# A nanobody against a Bacillaceae glutaredoxin domain

The surface this nanobody covers is a patch of loops, a short stretch of strand and parts of neighbouring helices on a glutaredoxin domain-containing protein from Bacillaceae. It offers exposed backbone for hydrogen bonding, with hydrophobic side chains close by. All structures and effects on binding described here are computed, not measured.

The target sequence: MSTSIIVYTQQSCSHCHRQMEWMNKKHIPFEERDISNEDCRNEFLDLEGKGTPLTLLKSKNTNEIITGFNEKMLAKRLLLD

The starting nanobody: EVQLLESGGGLVQPGGSLRLSCAASGRVDNIASAAWFRQAPGKERELVSEIDPDGNTYYADSVKGRFTISRDNSKNTLYLQMNSLKPEDTAVYYCNAVVADEILYIFYWGQGTLVTVSS

Predicted starting complex, target first:
Amino acid sequence: MSTSIIVYTQQSCSHCHRQMEWMNKKHIPFEERDISNEDCRNEFLDLEGKGTPLTLLKSKNTNEIITGFNEKMLAKRLLLD
Amino acid sequence: EVQLLESGGGLVQPGGSLRLSCAASGRVDNIASAAWFRQAPGKERELVSEIDPDGNTYYADSVKGRFTISRDNSKNTLYLQMNSLKPEDTAVYYCNAVVADEILYIFYWGQGTLVTVSS
């Protein structure tokens, strides 16, 4: 089963940059969607986003949202041993 | 936590001016950026103007040259000076503040203030 990962970000958001760097180091593929872009911002607002970074985990049957660079939660959900 | 309270909306004739205020209270020390959004009936909420932590400003094309965003950090208050108002500026205007915490840039919203531009 593949899971697609989308990270909604802002350029001024230091936690967004930290999360993307962490994900790159862990070799976790993701798509960045910068909410300075109008379409990406509308997506973020439609998800009722509470802040950035916002990580959307899309799988076959479920969508999950992780809010903020919570490294422990991200590791638990994204790193399968 | 941050609370935002907008004021200054009302009914104004085309060509007129209004100044919106947004007072922030609570834990205001970590406000990183602030913005005004608006929502007209039947439309999506759109960004009107934003001011970042360094004081750089952004304006939507539809309001450039007519609207000015500013802030007074001593009062924790964001302003939107709206000049040369047009009927298409009619909307509920929302204050938005972005607050940095340890893992998240949190978005806070006011309840909105109605601006009606009509003759």

Numbering runs sequentially along each chain and follows no antibody scheme. The binder's CDR3 loop makes most of the contacts, with the backbones of its Ile103, Tyr105 and Phe107 hydrogen-bonded to those of target Phe69, Thr52 and Lys50, respectively. Framework residues Phe37, Glu44 and Trp109 meet target Arg41, Asn42 and Leu45. Each candidate is made from, and compared with, the best design so far, called the parent sequence.

## I103V, Y105L and F107K

Suppose I103V, Y105L and F107K were present. Would the nanobody become a poorer binder? Yes, a far poorer one is predicted.

The candidate cannot be placed reliably on the target. In the parent, binder Phe107 lies against target Gln10, Ile35, Phe44, Lys50 and Gly51. A charged lysine plausibly suits that partly hydrophobic site badly, though the mutations at 103 and 105 may contribute.

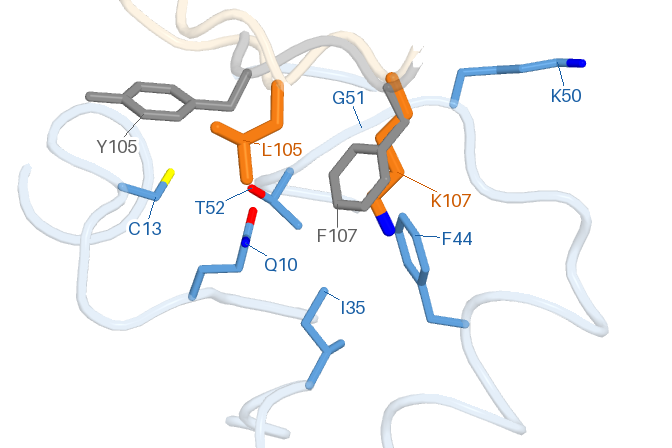
Y105L and F107K overlaid on the parent's pose near target Gln10, Cys13 and Phe44, with old side chains gray, new ones orange and target residues blue. Here and below, any dashes link polar atoms that lie close in one sampled model; the text counts only contacts that most of the models share.

## A34L, I103T, L104F and Y105L

Is binding enhanced by A34L, I103T, L104F and Y105L together? No, it is predicted to be greatly diminished.

No dependable binding arrangement emerges. Binder Leu104 normally rests on target Gly51, Thr52, Thr67 and Gly68, where a rigid phenyl ring might fit awkwardly. Ala34, in the binder's CDR1, has no steady target contact to lose. No one mutation can be singled out.

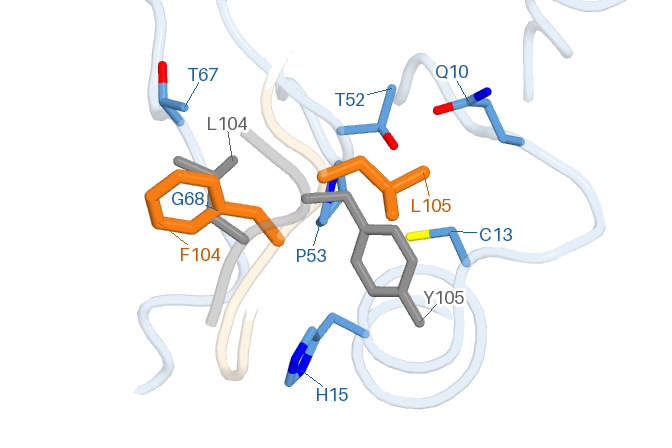
Y105L and L104F beside target Cys13, Thr52, Thr67 and Gly68.

## L104W, Y105S and F107I

Would L104W, Y105S and F107I hurt how the binder sticks? Yes, they are predicted to hurt badly.

The candidate's position is uncertain. It adds bulk at binder 104 while removing the ring at 105, which lies against target Cys13 and His15, and the ring at 107, beside target Ile35 and Phe44. Hydrophobic bulk probably has to sit in the right place to be useful.

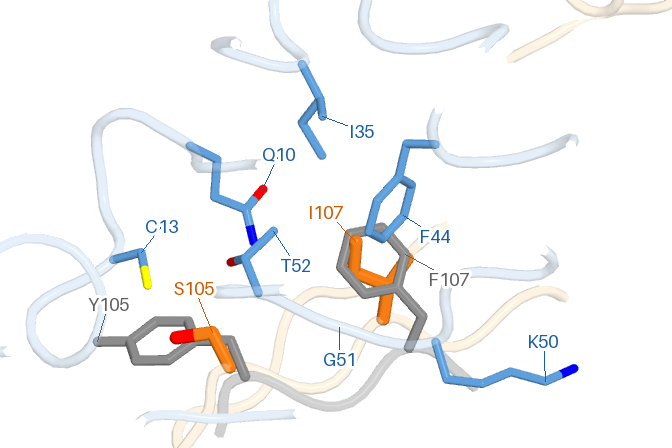
F107I and Y105S near target Gln10, Cys13, Ile35 and Phe44.

## E102P

Suppose E102P were present. Would this make a poorer binder? Yes, the prediction is a poorer one.

Binder Glu102 hydrogen-bonds to target His15 through its backbone, and with proline there the complex is no longer modelled with confidence. Proline restricts backbone shape, which may be awkward among these particular neighbours, but the contacts do not establish a cause.

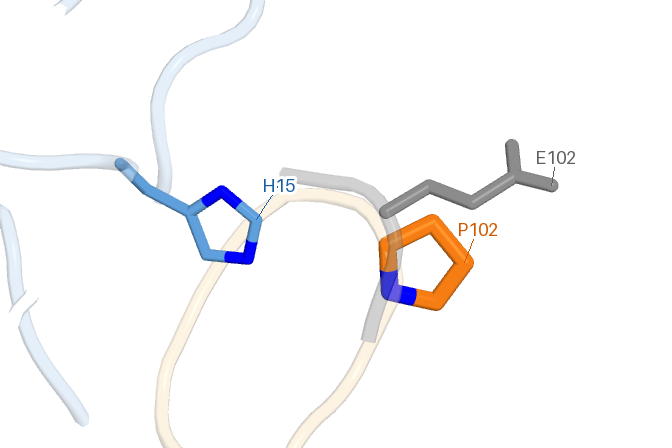
E102P beside target His15.

## A100D

Is binding enhanced by the A100D variant? No, predicted binding is essentially unaltered.

Binder Ala100 makes no lasting contact, whereas aspartate hydrogen-bonds to target His15, and binder Tyr105 also gains contact with target Ser12. A carboxylate is a natural partner for histidine, but an exposed hydrogen bond may do little more than replace one with water. The mutation is not kept.

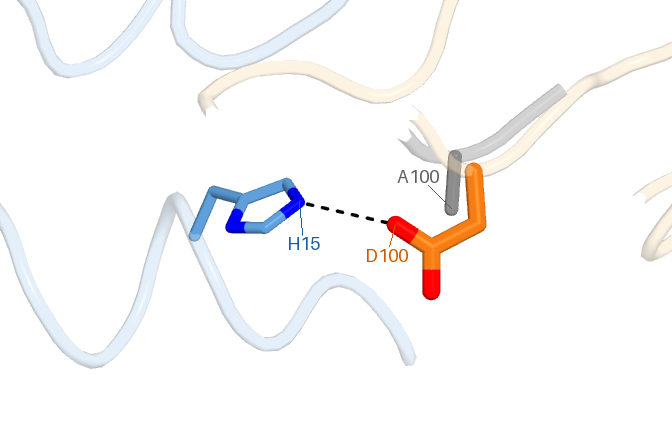
A100D beside target His15.

## E102K, Y105A and F107G

Would E102K, Y105A and F107G hurt the binder's hold? Yes, severe harm is predicted.

No convincing complex forms in the model. Alanine and glycine strip away the binder rings that cover target Cys13, His15, Ile35 and Phe44, and glycine may loosen the backbone that pairs with target Lys50. The effect of reversing the charge at binder 102 cannot be separated from these losses.

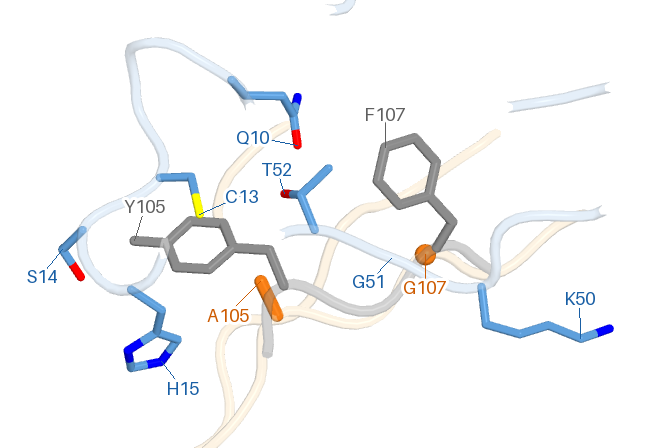
Y105A and F107G overlaid on the parent's pose near target Cys13, His15 and Lys50.

## I103S, Y105L and F107S

Suppose I103S, Y105L and F107S were present. Would the binder be poorer? Yes, much poorer, by prediction.

Its placement is unresolved. In the parent, binder Ile103 touches target Phe69 and Asn70. Like the first candidate, this one alters that residue, carries Leu105 and gives up Phe107. Serine seems too small and polar to replace that ring, although the mutations remain confounded.

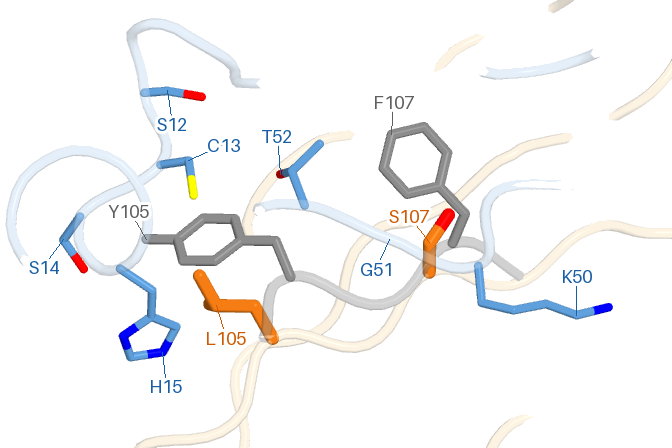
Y105L and F107S overlaid on the parent's pose near target Cys13, His15, Lys50 and Thr52.

## I103F, L104F, I106R and F107M

Is binding enhanced by I103F, L104F, I106R and F107M? No, it is expected to fall sharply.

The model yields no trustworthy pose. New rings at binder 103 and 104 could crowd the target from Thr67 to Phe69, while methionine lacks the flat face of Phe107. Binder Ile106 only grazes target Lys50 and Gly51, and arginine there would add positive charge near that lysine. Any of these could matter.

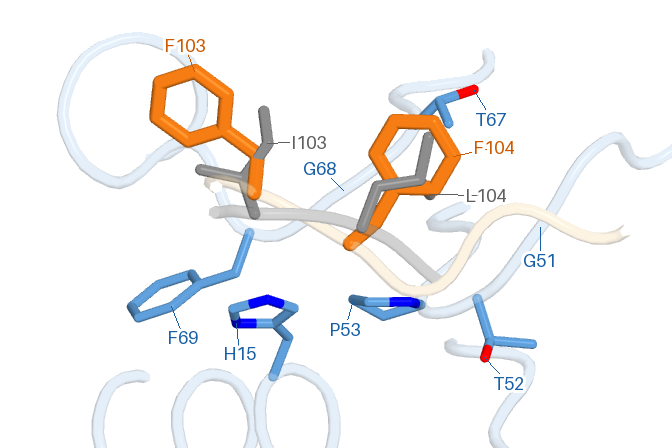
L104F and I103F near target Thr52, Thr67, Gly68 and Phe69.

## D101L

Would D101L hurt how the binder sticks? No, the prediction shows no real effect.

Binder residue 101 reaches target His15 through its backbone, so leucine can keep the same hydrogen bond. Binder Leu104 loses contact with target Gly51, Thr52 and Thr67, apparently at little net cost. The starting design remains the parent sequence.

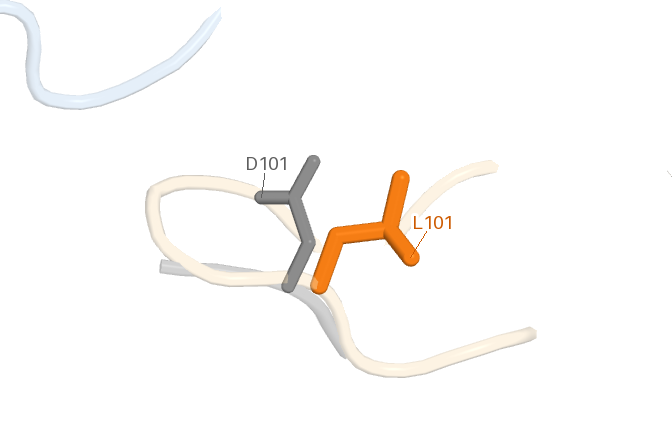
D101L, with no target residue close enough to be drawn.

## L104M, Y105L and I106A

Suppose L104M, Y105L and I106A were present. Would this be a poorer binder? No, it is predicted to be a better one.

Binder Met104 lies against target Lys50, Gly51 and Thr67. Leu105 gives up tyrosine's hydrogen bond to target Ser14 and its contact with His15, but nestles against Gln10 and Cys13 and keeps the backbone bond to Thr52. Ala106, like isoleucine, only brushes the target.

Elsewhere, binder Leu47 gains contact with target Arg41, while binder Ile103 leaves target Asn70 and binder Phe107 stops packing against target Lys50 and Gly51. Flexible methionine and smaller neighbours may let the loop settle more comfortably, but the credit belongs to the set. Leu105 evidently can be accommodated, despite appearing in earlier losing candidates. This becomes the parent sequence.

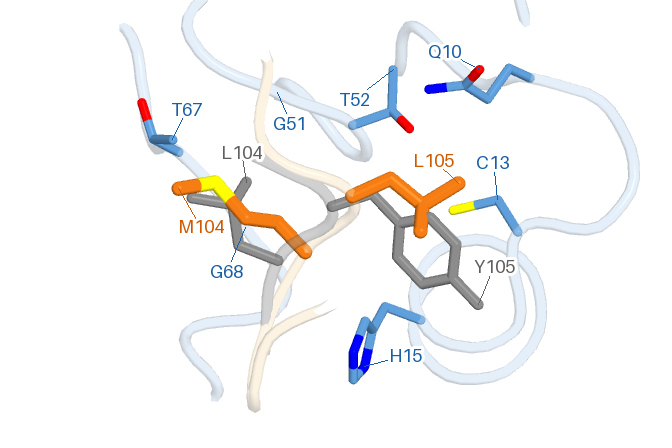
Y105L and L104M near target Gln10, Cys13, Gly51 and Thr67.

## E102R, A106P and F107M

Is binding enhanced by E102R, A106P and F107M? No, a steep decline is predicted.

The candidate finds no well-defined position. Proline at binder 106 could distort the stretch between the backbone bonds to target Thr52 and Lys50, and methionine removes the ring against target Ile35 and Phe44. Arginine also reverses the binder's charge near target His15, so the cause stays open.

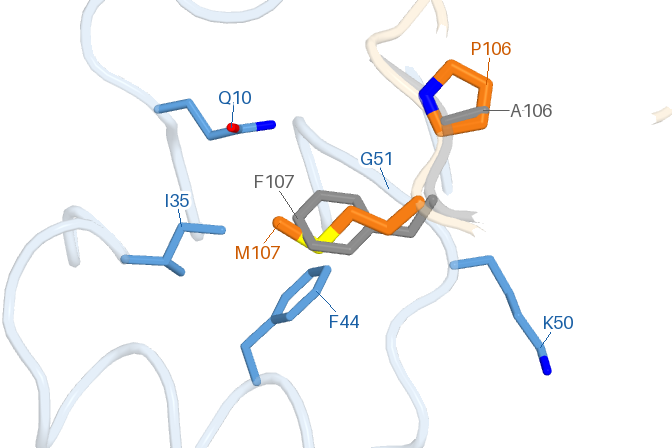
F107M and A106P near target Ile35, Phe44, Lys50 and Gly51.

## D101L, E102Y, I103Y and A106R

Would D101L, E102Y, I103Y and A106R hurt binding? Yes, they are expected to hurt a great deal.

The modelled placement becomes unreliable even though binder Phe107 is retained. The parent's residues 101 to 103 hydrogen-bond through their backbone to target His15 and Phe69, and bulkier side chains may obstruct that close approach. Arg106, near target Lys50, is another possible cause.

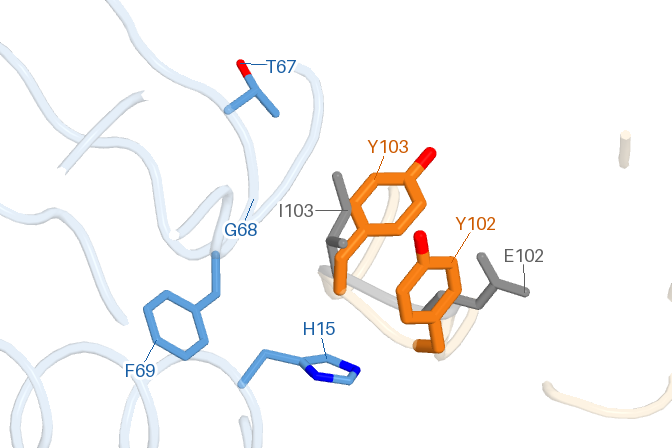
I103Y and E102Y near target His15, Gly68 and Phe69.

## D101L in the parent carrying Met104, Leu105 and Ala106

Suppose D101L alone were added to this parent. Would it become a poorer binder? Yes, a poorer one is predicted.

The backbone bond to target His15 survives, and binder Phe107 regains target Gly51. However, binder Phe37 loses target Arg41, and binder Glu44 loses its hydrogen bond to target Asn42, though it also escapes the like charge of target Asp46. These distant changes suggest a shift in how the nanobody sits. A mutation that is neutral in one parent can be costly in another.

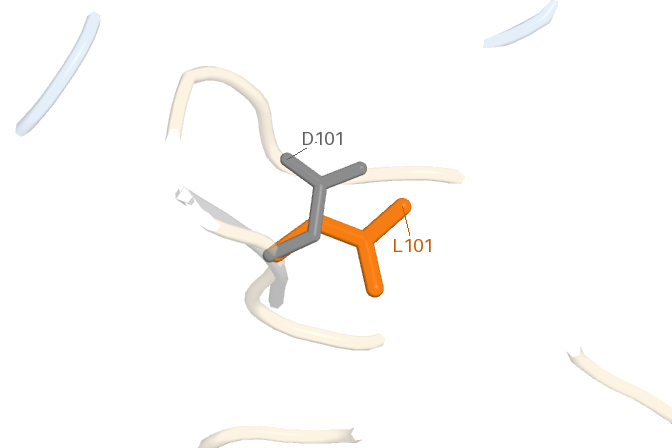
D101L in this parent, with no target residue near enough to show.

## E102S, L105Y and F107E

Is binding enhanced by E102S, L105Y and F107E? No, it is computed to be much diminished.

No pose can be trusted. Tyrosine at binder 105 is compatible with the starting interface, and binder 102 contacts the target through its backbone. Suspicion therefore falls on Glu107, a charge where a ring meets target Ile35 and Phe44, though this candidate does not isolate it.

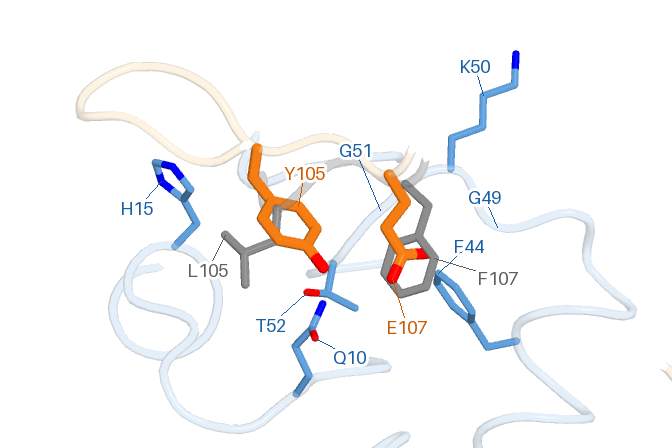
L105Y and F107E overlaid on the parent's pose near target Gln10, His15, Phe44 and Thr52.

## L105I

Would L105I hurt how the binder sticks? Yes, it is predicted to hurt severely.

Binder Leu105 fits against target Gln10 and Cys13 while its backbone pairs with Thr52. With isoleucine, the model loses any clear binding arrangement. The two are equal in size and similarly hydrophobic, so shape is the likely issue. Unlike leucine or tyrosine, isoleucine branches right beside the backbone, where it may crowd that pairing.

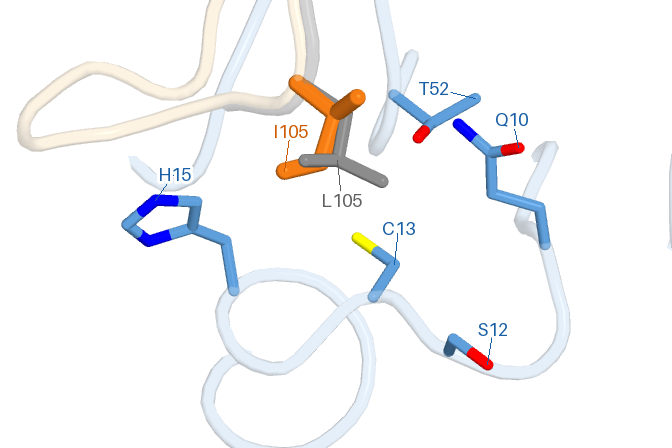
L105I near target Gln10, Cys13 and Thr52.

## F107W

Suppose F107W were present. Would the nanobody become a poorer binder? No, a far better one is predicted.

Binder Trp107 keeps phenylalanine's contacts with target Gln10, Ile35 and Phe44 and the backbone bond to Lys50. It also reaches target Leu45 and hydrogen-bonds to Gln10. The larger indole appears to fill the hydrophobic site more fully while offering an NH to its polar edge. As a lone mutation it earns the credit, and it joins the parent sequence.

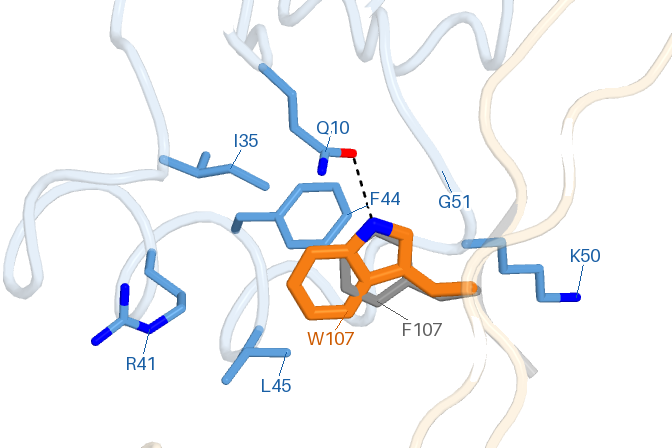
F107W among target Gln10, Ile35, Phe44 and Leu45.

## A100D, D101A, E102P and I103N

Is binding enhanced by A100D, D101A, E102P and I103N? Yes, it is predicted to be enhanced.

Binder Asp100 adds a hydrogen bond to target His15, while Ala101 and Pro102 preserve their backbone bonds to it. Asn103 keeps the backbone bond and packing with target Phe69, though not isoleucine's contact with Gly68. Binder Met104 loses target Gly51.

In an earlier parent, A100D alone is neutral and E102P alone is unfavorable. With these neighbours, proline may help hold a suitable turn around target His15, but no single mutation can claim the gain. All four enter the parent sequence.

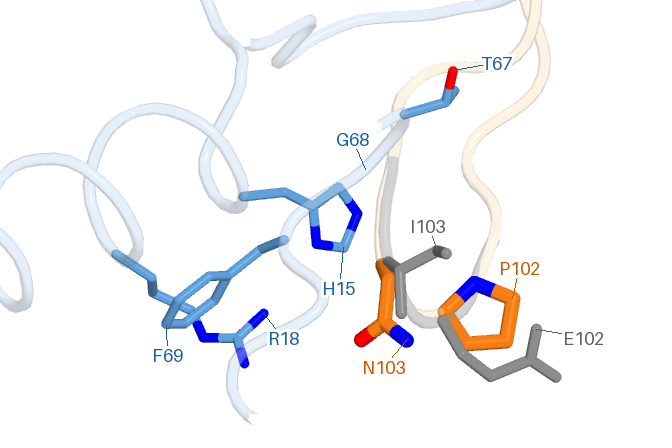
I103N and E102P near target His15, Arg18 and Phe69.

## N103T, A106Q and W107Y

Would N103T, A106Q and W107Y hurt the binder's hold? Yes, a large loss is predicted.

Binder Thr103 keeps the backbone bond to target Phe69 and touches Gly68, while Gln106 stays at the fringe. Tyr107 still hydrogen-bonds to target Gln10 and Lys50, but loses Ile35, Phe44 and Leu45. Binder Leu47 and Leu105 also lose target Arg41 and Gln10, respectively. The lost packing is the likeliest explanation, suggesting that hydrogen bonds alone are not enough at 107.

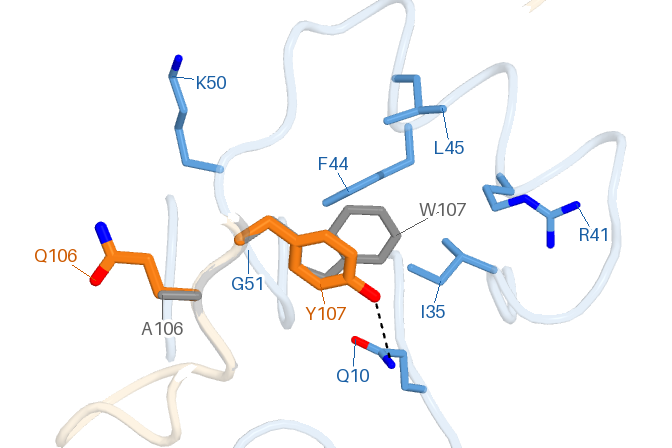
W107Y and A106Q near target Gln10, Ile35, Phe44 and Leu45.

## N103S, M104V and A106D

Suppose N103S, M104V and A106D were present. Would the binder be poorer? Yes, far poorer, according to the prediction.

Its position becomes uncertain despite binder Trp107. Valine may be too short to replace methionine against target Thr67 and Gly68, serine offers less surface to target Phe69, and aspartate brings charge to a marginal contact. Their effects cannot be separated, and none is kept.

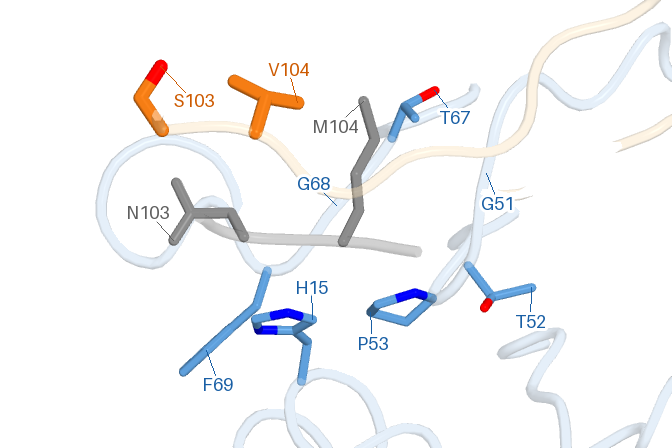
M104V and N103S overlaid on the parent's pose near target Thr67, Gly68 and Phe69.

## The resulting design

The best design overall carries A100D, D101A, E102P, I103N, L104M, Y105L, I106A and F107W. Its interface is modelled with confidence, and it is predicted to bind far better than the starting nanobody.

Its sequence: EVQLLESGGGLVQPGGSLRLSCAASGRVDNIASAAWFRQAPGKERELVSEIDPDGNTYYADSVKGRFTISRDNSKNTLYLQMNSLKPEDTAVYYCNAVVDAPNMLAWYWGQGTLVTVSS

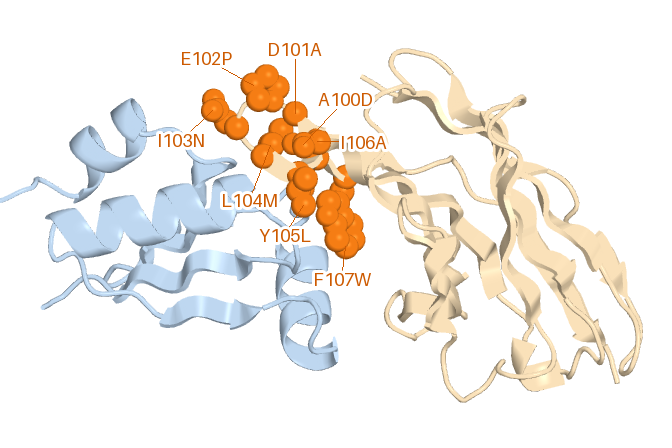
The whole final complex, with the target pale blue, the binder pale orange and side chains that differ from the start shown as orange spheres.

## What this target wants from a binder

The predictions favor a CDR3 whose backbone at 103, 105 and 107 pairs with target Phe69, Thr52 and Lys50. The clearest side-chain preference is tryptophan at binder 107, covering target Ile35, Phe44 and Leu45 while hydrogen-bonding to Gln10. At binder 105, leucine or tyrosine fits beside target Cys13. At 104, methionine or leucine suits target Thr67 and Gly68, and a small alanine suffices at 106.

Around target His15 and Phe69, the predictions favor binder Asp100, Ala101, Pro102 and Asn103 as a group. The framework supports the loop, with binder Phe37 and Leu47 on target Arg41, binder Glu44 on target Asn42, and binder Trp109 on target Leu45.

Single mutations argue against isoleucine at binder 105 and, depending on the parent, leucine at 101 or proline at 102 without its accompanying changes. Combined mutations give weaker grounds for avoiding aromatic rings at 103 and 104, charge at 106, and anything but tryptophan or phenylalanine at 107.